Biochemist: The target is thioredoxin from Pseudomonadota: MSEIIKAVDEANFQAEVVESTLPVLIDFWAPWCGPCRALLPALEALAPLYADSLKVVKIDIDENPALKARYDIQSIPQLYLTNAGNPLARLAGRTRTHLAAELEELLP

The starting minibinder is: SLEELIERIARRVVRKNRRRLKELGVTEETAEAFLEKNLALLAPKVEGMSYQEIVDFLEEEAEFIMEVYLRRARRKARRRRR

Predicted complex (target, then binder):
């Protein structure tokens, strides 16, 4: 169970994402997706460094078809920076350095 | 000990960046604390590594953590000047 990157599902999405006082970076993934699993260490390295300004969560698209549909997820991994559940930007970086650079452009 | 290694690495990386920290108004002590805290979180990942592997890993992580810290500090300084 990932404790650095919280798993979000349809039951806790409202509380963890929509009602978050911080922007939320959402990692849309699935256990069968090799590139998704390879991305996780980069997110785990970043999340503690941004704990006061960003919340990082993951959503398994197989277990959460409504959330997959809500964000129109067509391929994984997909990284969305959101505010109150509304997408602000899609991050393209797949290394911790590129993701940090993108976050520094996007965060307030 | 691992704690002593972390402290030594954090101090070295902070001193390497002291000019940048000074320009941003951040103390070396604050930066050292940030590095030490975040390096300590990596303790489970070093299990099974040789001593040299641990040193190499923590040095790489410390450099990354320091870059993020400095970029965050620069962003906050830019925002304050409005």
């Amino acid at each position: 169970m990932s404790e650095i990157i919280k798993a979000v599902d349809e039951a806790n999405f409202q509380a963890e994402v929509v009602e978050s006082t911080l922007p939320v970076l959402i990692d849309f993934w699935a256990p069968w997706c090799g590139p998704c699993r390879a991305l996780l260490p980069a997110l785990e390295a970043l999340a503690p460094l941004y704990a006061d300004s960003l919340k990082v969560v993951k959503i398994d698209i197989d277990e959460n078809p409504a959330l997959k549909a809500r964000y129109d997820i067509q391929s994984i991994p997909q990284l969305y920076l959101t505010n109150a559940g509304n997408p602000l930007a899609r991050l393209a970086g797949r290394t911790r350095t590129h993701l940090a650079a993108e976050l520094e452009e996007l965060l307030p | 000990s691992l704690e002593e290694l972390i402290e030594r690495i954090a101090r070295r990386v902070v001193r390497k960046n002291r000019r940048r920290l000074k320009e941003l108004g951040v103390t070396e002590e604050t930066a050292e604390a940030f590095l030490e805290k975040n390096l300590a979180l990596l303790a489970p990942k070093v299990e099974g590594m040789s001593y040299q592997e641990i040193v190499d890993f923590l040095e790489e992580e410390a450099e990354f953590i320091m870059e993020v810290y400095l970029r965050r500090a620069r962003r906050k300084a830019r925002r304050r000047r409005r």

Structural biologist: Every structure and outcome here is computed, and none comes from measurement.

Biochemist: What does changing binder Phe64 to Ser do?

Structural biologist: Predicted affinity decreases sharply. Phe64, on helix 3, rests against the target's Ala45, Leu46, Leu49 and Arg96. With serine, no reliable binding arrangement emerges, probably because a small polar group cannot cover this largely hydrophobic patch. The starting design remains the current lead.

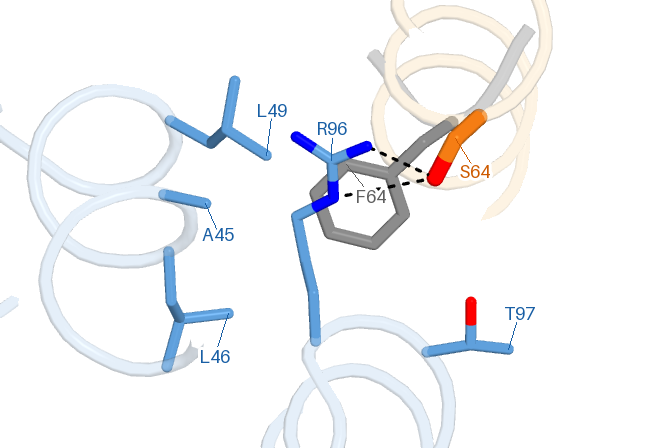
Binder Phe64 to Ser, with the old side chain gray, the new one orange, and target Ala45, Leu46, Leu49 and Arg96 blue. The close-ups each come from a single predicted structure, whose polar contacts are dashed; only those that persist from model to model count as bonds in the text.

Biochemist: How about Arg72 to Lys, on the same binder helix?

Structural biologist: Computed binding goes up, making this the current lead. Like arginine, lysine touches target Tyr50, hydrogen-bonds to the Leu49 backbone and forms a salt bridge with Asp52. Binder Phe64 loses touch with target Ala45, so the contacts don't explain the gain.

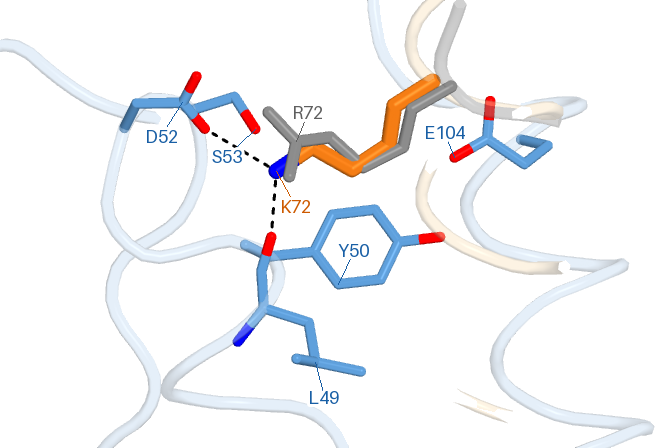
Binder Arg72 to Lys, with target Leu49, Tyr50 and Asp52.

Biochemist: What if binder Phe64 to Trp comes with Arg80 to Ala?

Structural biologist: Predicted affinity increases, and both substitutions carry forward. Tryptophan keeps the contacts with target Leu46, Leu49 and Arg96, reaches Ala45 and adds a hydrogen bond to Thr97. Position 80, late in helix 3, has no lasting target contact either way. The larger ring may help, but its effect isn't isolated.

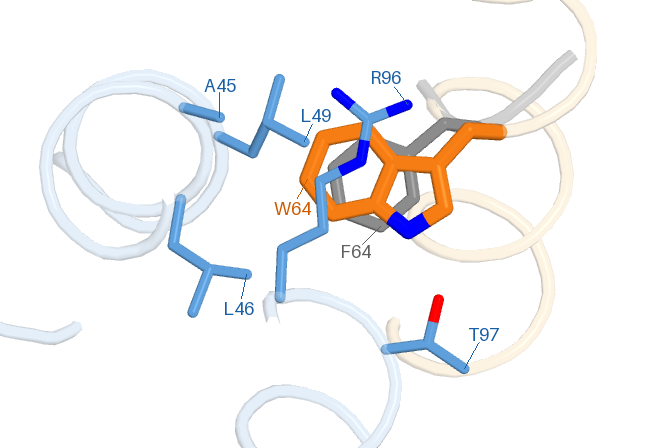
Binder Phe64 to Trp, with target Ala45, Leu46, Leu49, Arg96 and Thr97.

Biochemist: And binder Glu61 to Ser?

Structural biologist: Computed binding goes down steeply, so the current lead stays. Glu61, on helix 3, forms a salt bridge with target Arg96. Short, neutral serine makes no persistent contact, which suggests that the charge pairing matters.

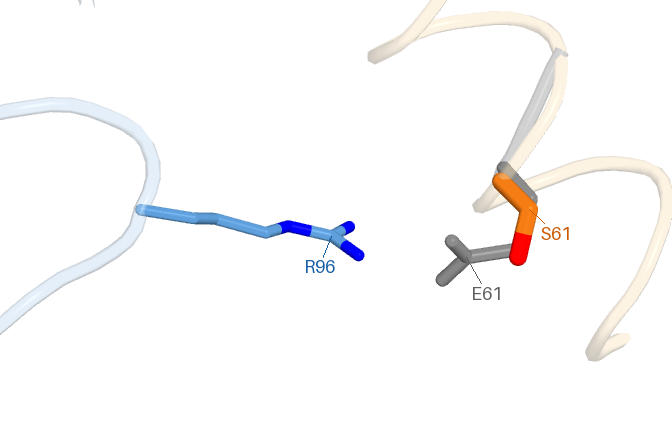
Binder Glu61 to Ser, with target Arg96.

Biochemist: How does binder Arg75 to Gln fare?

Structural biologist: There is a large decrease in predicted affinity. From helix 3, Arg75 lies against target Glu104 and Leu107, pairs with Glu104's charge and hydrogen-bonds to the Pro108 backbone. Glutamine only grazes Glu104 and Glu105, plausibly for lack of a positive charge. Binder Lys76 also loses its salt bridge to target Asp52. Arginine stays.

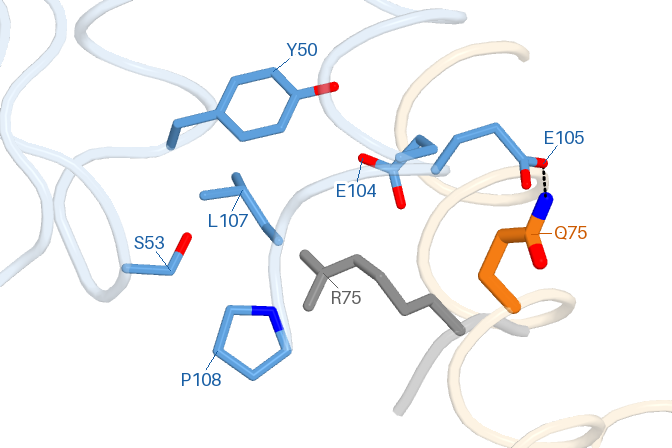
Binder Arg75 to Gln, with target Glu104, Glu105, Leu107 and Pro108.

Biochemist: What about Leu41 to Glu plus Trp64 to Lys in the binder?

Structural biologist: Computed binding goes far down, and the variant is dropped with no dependable complex predicted. Leu41, on helix 2, normally touches target Pro48, while Trp64 covers the patch around Leu46 and Leu49. Burying charges against these nonpolar residues is probably costly, though either substitution could be responsible.

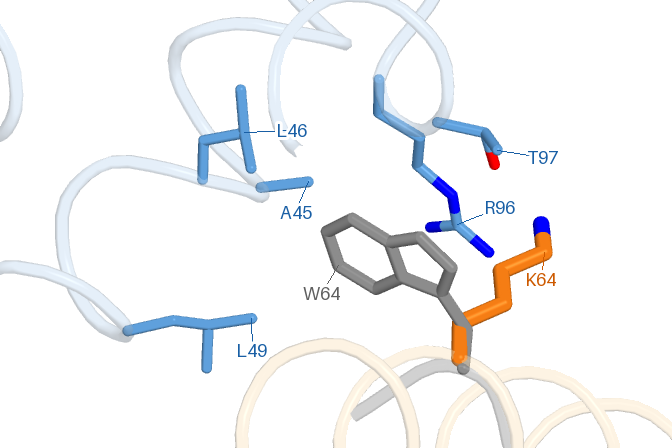
Binder Trp64 to Lys, with the variant overlaid on the earlier design's pose beside target Leu46, Leu49 and Arg96.

Biochemist: What happens with binder Arg75 to Met?

Structural biologist: Predicted affinity decreases greatly, leaving the current lead in place. Methionine still touches target Glu104, but gives up the salt bridge and the Leu107 and Pro108 contacts. Binder Lys76 loses its pairing with target Asp52 too. A new hydrogen bond from binder Arg79 to the Glu104 backbone apparently cannot compensate.

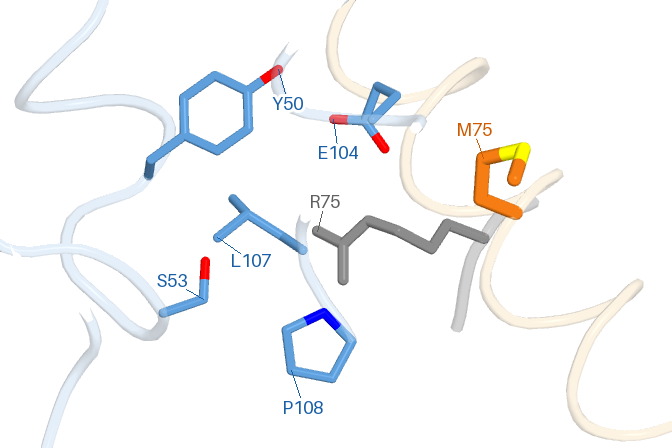
Binder Arg75 to Met, with target Glu104, Leu107 and Pro108.

Biochemist: And binder Phe34 to Tyr together with Arg71 to Ile?

Structural biologist: Computed binding goes down heavily, and neither is kept. In the current lead, Phe34 on helix 2 meets target Leu49, and Arg71 on helix 3 meets target Glu104. The variant cannot be placed with confidence. A hydroxyl beside leucine or a lost positive charge beside glutamate could each be to blame.

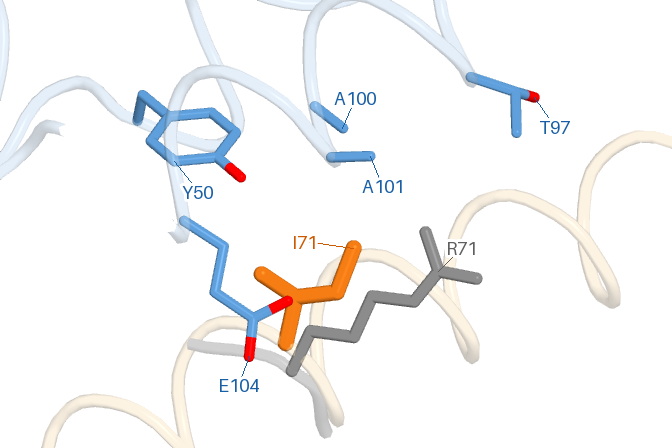
Binder Arg71 to Ile, with target Tyr50, Ala100 and Glu104.

Biochemist: What comes of binder Glu61 to Lys with Arg79 to Ser?

Structural biologist: Predicted affinity decreases markedly, so both are discarded. The binder sits differently: Lys61 merely brushes target Thr21, and the Arg96 salt bridge is gone. On helix 3, Ser79 loses arginine's contact with target Pro108 and its hydrogen bond to the Leu107 backbone. Repulsion between Lys61 and Arg96 may contribute.

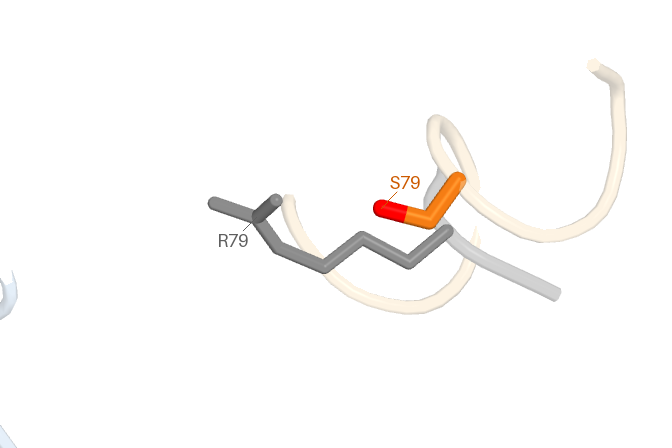
Binder Arg79 to Ser, with the old binder overlaid on the new pose and no target residue near enough to draw.

Biochemist: How about binder Glu61 to Asn and Arg75 to His?

Structural biologist: The pair sends computed binding far down and is set aside. No convincing complex forms in the prediction. Neutral asparagine and mostly uncharged histidine presumably cannot replace the salt bridges to target Arg96 and Glu104, respectively.

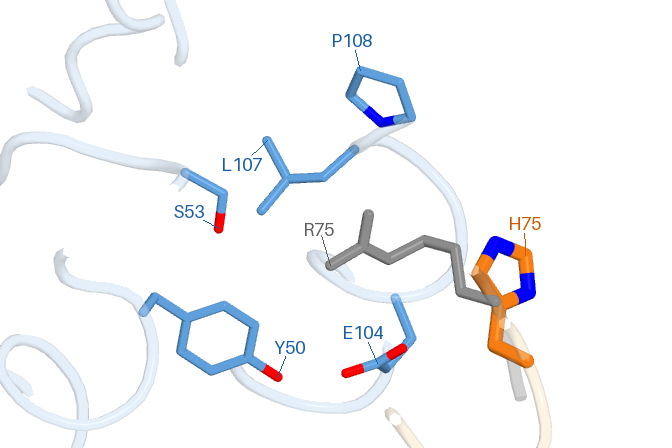
Binder Arg75 to His, with target Glu104, Leu107 and Pro108.

Biochemist: Suppose the binder takes Val68 to Trp and Arg75 to Trp?

Structural biologist: Predicted affinity decreases steeply, and the current lead holds. Val68, on helix 3, nestles against target Leu49 and Tyr50, where tryptophan may be too bulky. The other substitution removes the charge facing target Glu104. The variant's placement is uncertain, and the effects can't be separated.

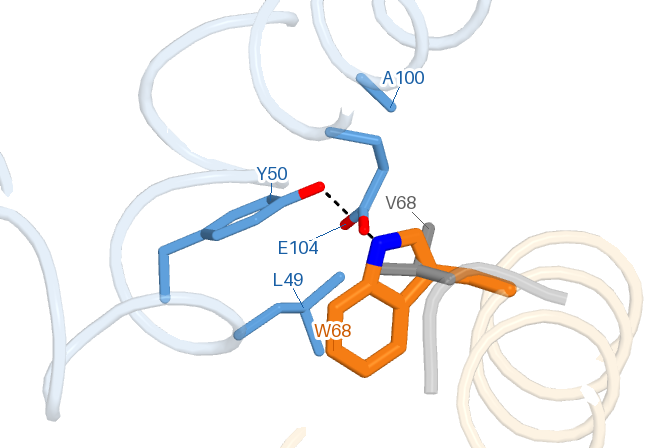
Binder Val68 to Trp, with target Leu49, Tyr50, Ala100 and Glu104.

Biochemist: What do binder Trp64 to Phe and Arg71 to Lys do together?

Structural biologist: Computed binding goes up, and this variant becomes the current lead. Phenylalanine keeps target Leu46, Leu49 and Arg96 but loses Ala45 and the Thr97 hydrogen bond. Lysine touches target Glu104 as arginine does. These contacts don't account for the gain, but they suggest the Thr97 bond is dispensable.

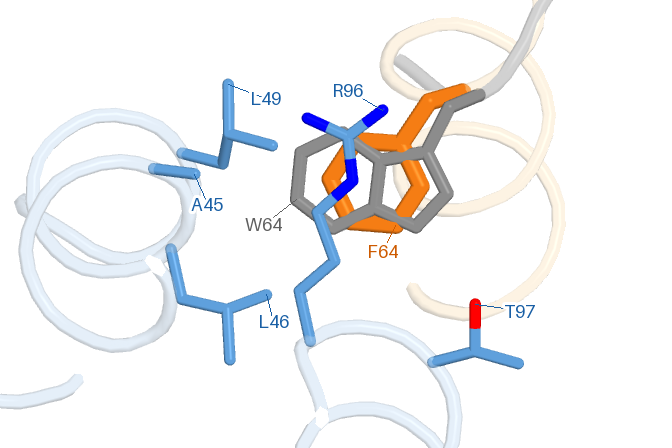
Binder Trp64 to Phe, with target Ala45, Leu46, Leu49, Arg96 and Thr97.

Biochemist: And binder Lys22 to Ala?

Structural biologist: Predicted affinity is essentially unchanged, so lysine stays. This fits a helix 1 position where neither side chain makes lasting contact with the target.

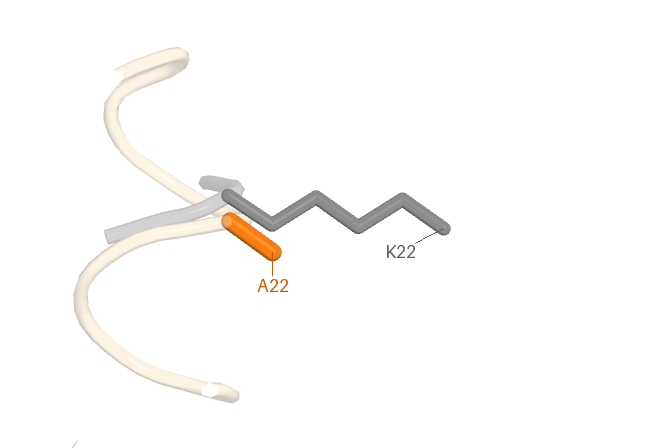
Binder Lys22 to Ala, with no target residue near enough to draw.

Biochemist: What is the effect of binder Lys72 to Ile?

Structural biologist: Predicted affinity increases, and Ile72 joins the current lead. It keeps contact with target Tyr50 while losing the Asp52 salt bridge and the Leu49 backbone hydrogen bond. Binder Arg79 also loses its bond to the target's Leu107 backbone. Perhaps nonpolar contact with the tyrosine ring is worth more here than polar interactions that compete with water.

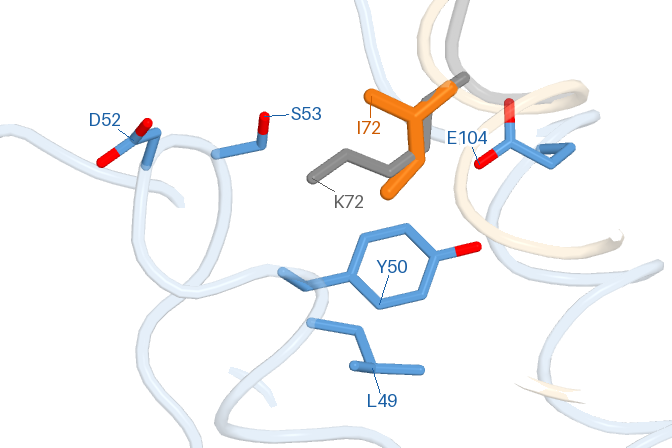
Binder Lys72 to Ile, with target Leu49, Tyr50 and Asp52.

Biochemist: How does binder Lys71 to Ile turn out?

Structural biologist: Computed binding goes down sharply, so Lys71 is retained. Isoleucine still touches target Glu104, but binder Arg75 loses its salt bridge to that residue and its hydrogen bond to the Pro108 backbone. A flexible, positive side chain at 71 may help support those neighbouring interactions.

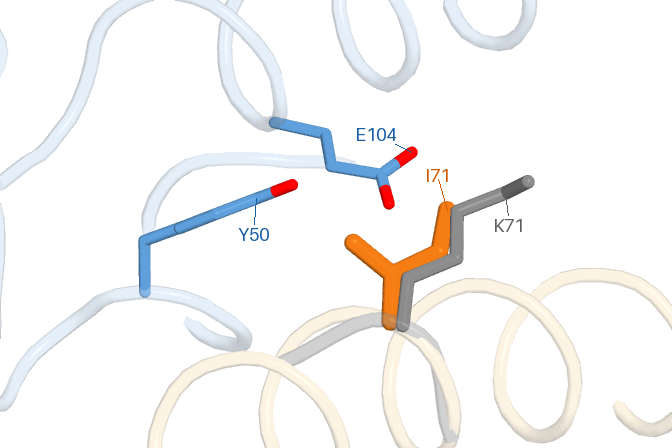
Binder Lys71 to Ile, with target Tyr50 and Glu104.

Biochemist: What about binder Glu61 to Asp alongside Arg79 to Met?

Structural biologist: Predicted affinity decreases, and neither carries forward. Aspartate preserves the salt bridge with target Arg96. Methionine still touches target Pro108 but lacks the hydrogen bond that Arg79 now makes to its backbone. That loss or aspartate's shorter reach could be the cause.

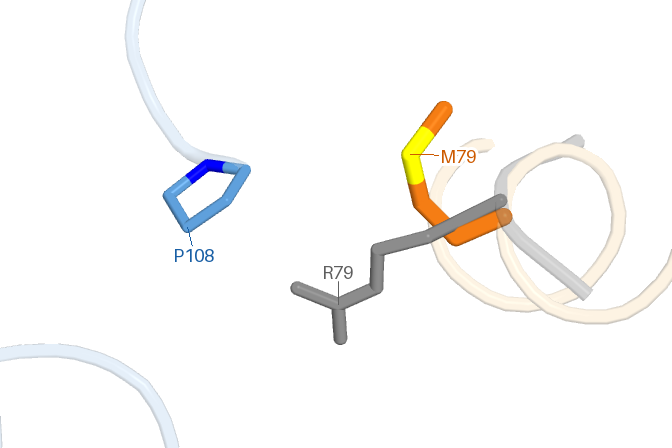
Binder Arg79 to Met, with target Pro108.

Biochemist: And binder Glu61 to Trp combined with Arg75 to Gln?

Structural biologist: Computed binding goes down a long way, and the current lead stands. The variant finds no well-defined position on the target. It removes the charged partners of target Arg96 and Glu104, a likely cause given the earlier single substitutions at these binder positions.

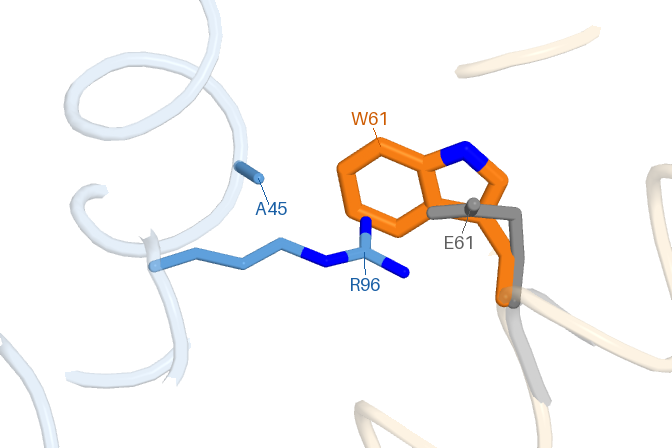
Binder Glu61 to Trp, with the variant overlaid on the earlier design's pose beside target Ala45 and Arg96.

Biochemist: What does binder Phe64 to Asp give?

Structural biologist: It gives a large decrease in predicted affinity, so phenylalanine stays. Aspartate loses target Leu46 and Leu49 and only skims Arg96, despite their opposite charges. Binder Val68 gains contact with target Ala100, but that seems a poor exchange for covering the leucines.

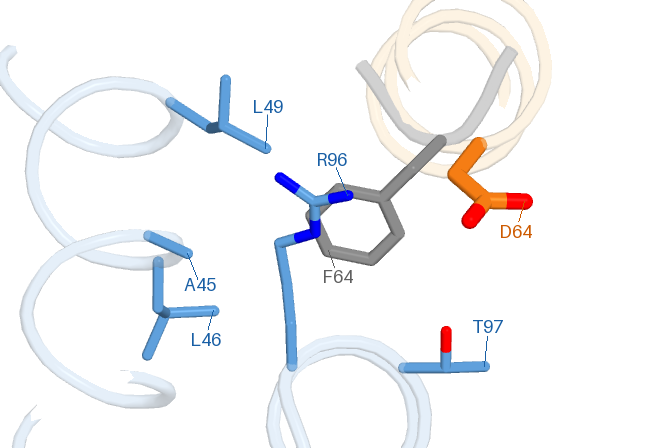
Binder Phe64 to Asp, with target Leu46, Leu49 and Arg96.

Biochemist: How about binder Arg75 to Phe?

Structural biologist: Computed binding goes down severely, and the variant is rejected with no trustworthy placement. A phenyl ring offers neither a charge for target Glu104 nor a hydrogen bond donor for the Pro108 backbone, which probably explains the loss.

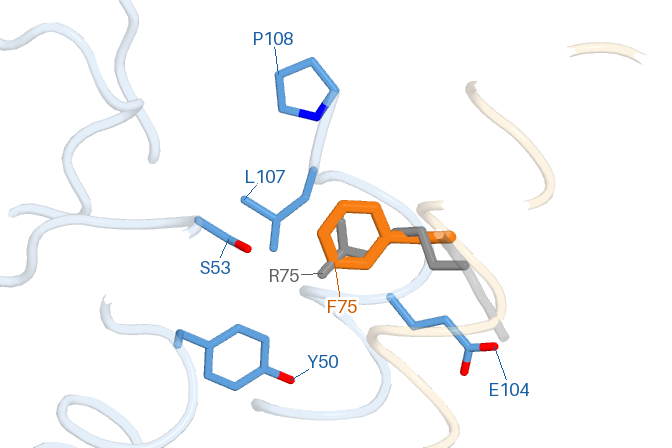
Binder Arg75 to Phe, with target Glu104, Leu107 and Pro108.

Biochemist: Which design is best overall?

Structural biologist: The current lead, which differs from the start by Arg71 to Lys, Arg72 to Ile and Arg80 to Ala. Its predicted affinity is far higher, and its interface is modelled with confidence. Its sequence is: SLEELIERIARRVVRKNRRRLKELGVTEETAEAFLEKNLALLAPKVEGMSYQEIVDFLEEEAEFIMEVYLKIARRKARRARR

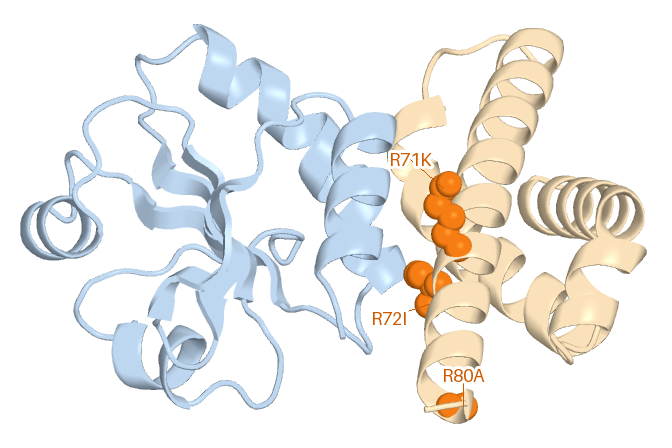
The final complex, with the target pale blue, the binder pale orange and side chains that differ from the start as orange spheres.

Biochemist: So what does this target want from a binder?

Structural biologist: The predictions favor a hydrophobic centre flanked by complementary charges, mostly on binder helix 3. Position 64 does well with an aromatic ring, Phe or Trp, over target Leu46 and Leu49. Binder Phe34, Asn38, Ile65 and Val68 also surround Leu49, and Leu41 meets target Pro48, though none is varied alone. At 72, isoleucine against target Tyr50 is preferred to lysine, even without the Asp52 salt bridge.

On the flanks, the predictions favor binder Glu61 opposite target Arg96, a positive side chain at 71 beside target Glu104, and Arg75 linking Glu104 to the Pro108 backbone. Binder Arg79 may help there too, but that evidence comes only from paired substitutions. They argue against small polar or charged residues at 64, losing the acid at 61, isoleucine at 71, and every replacement tried for Arg75.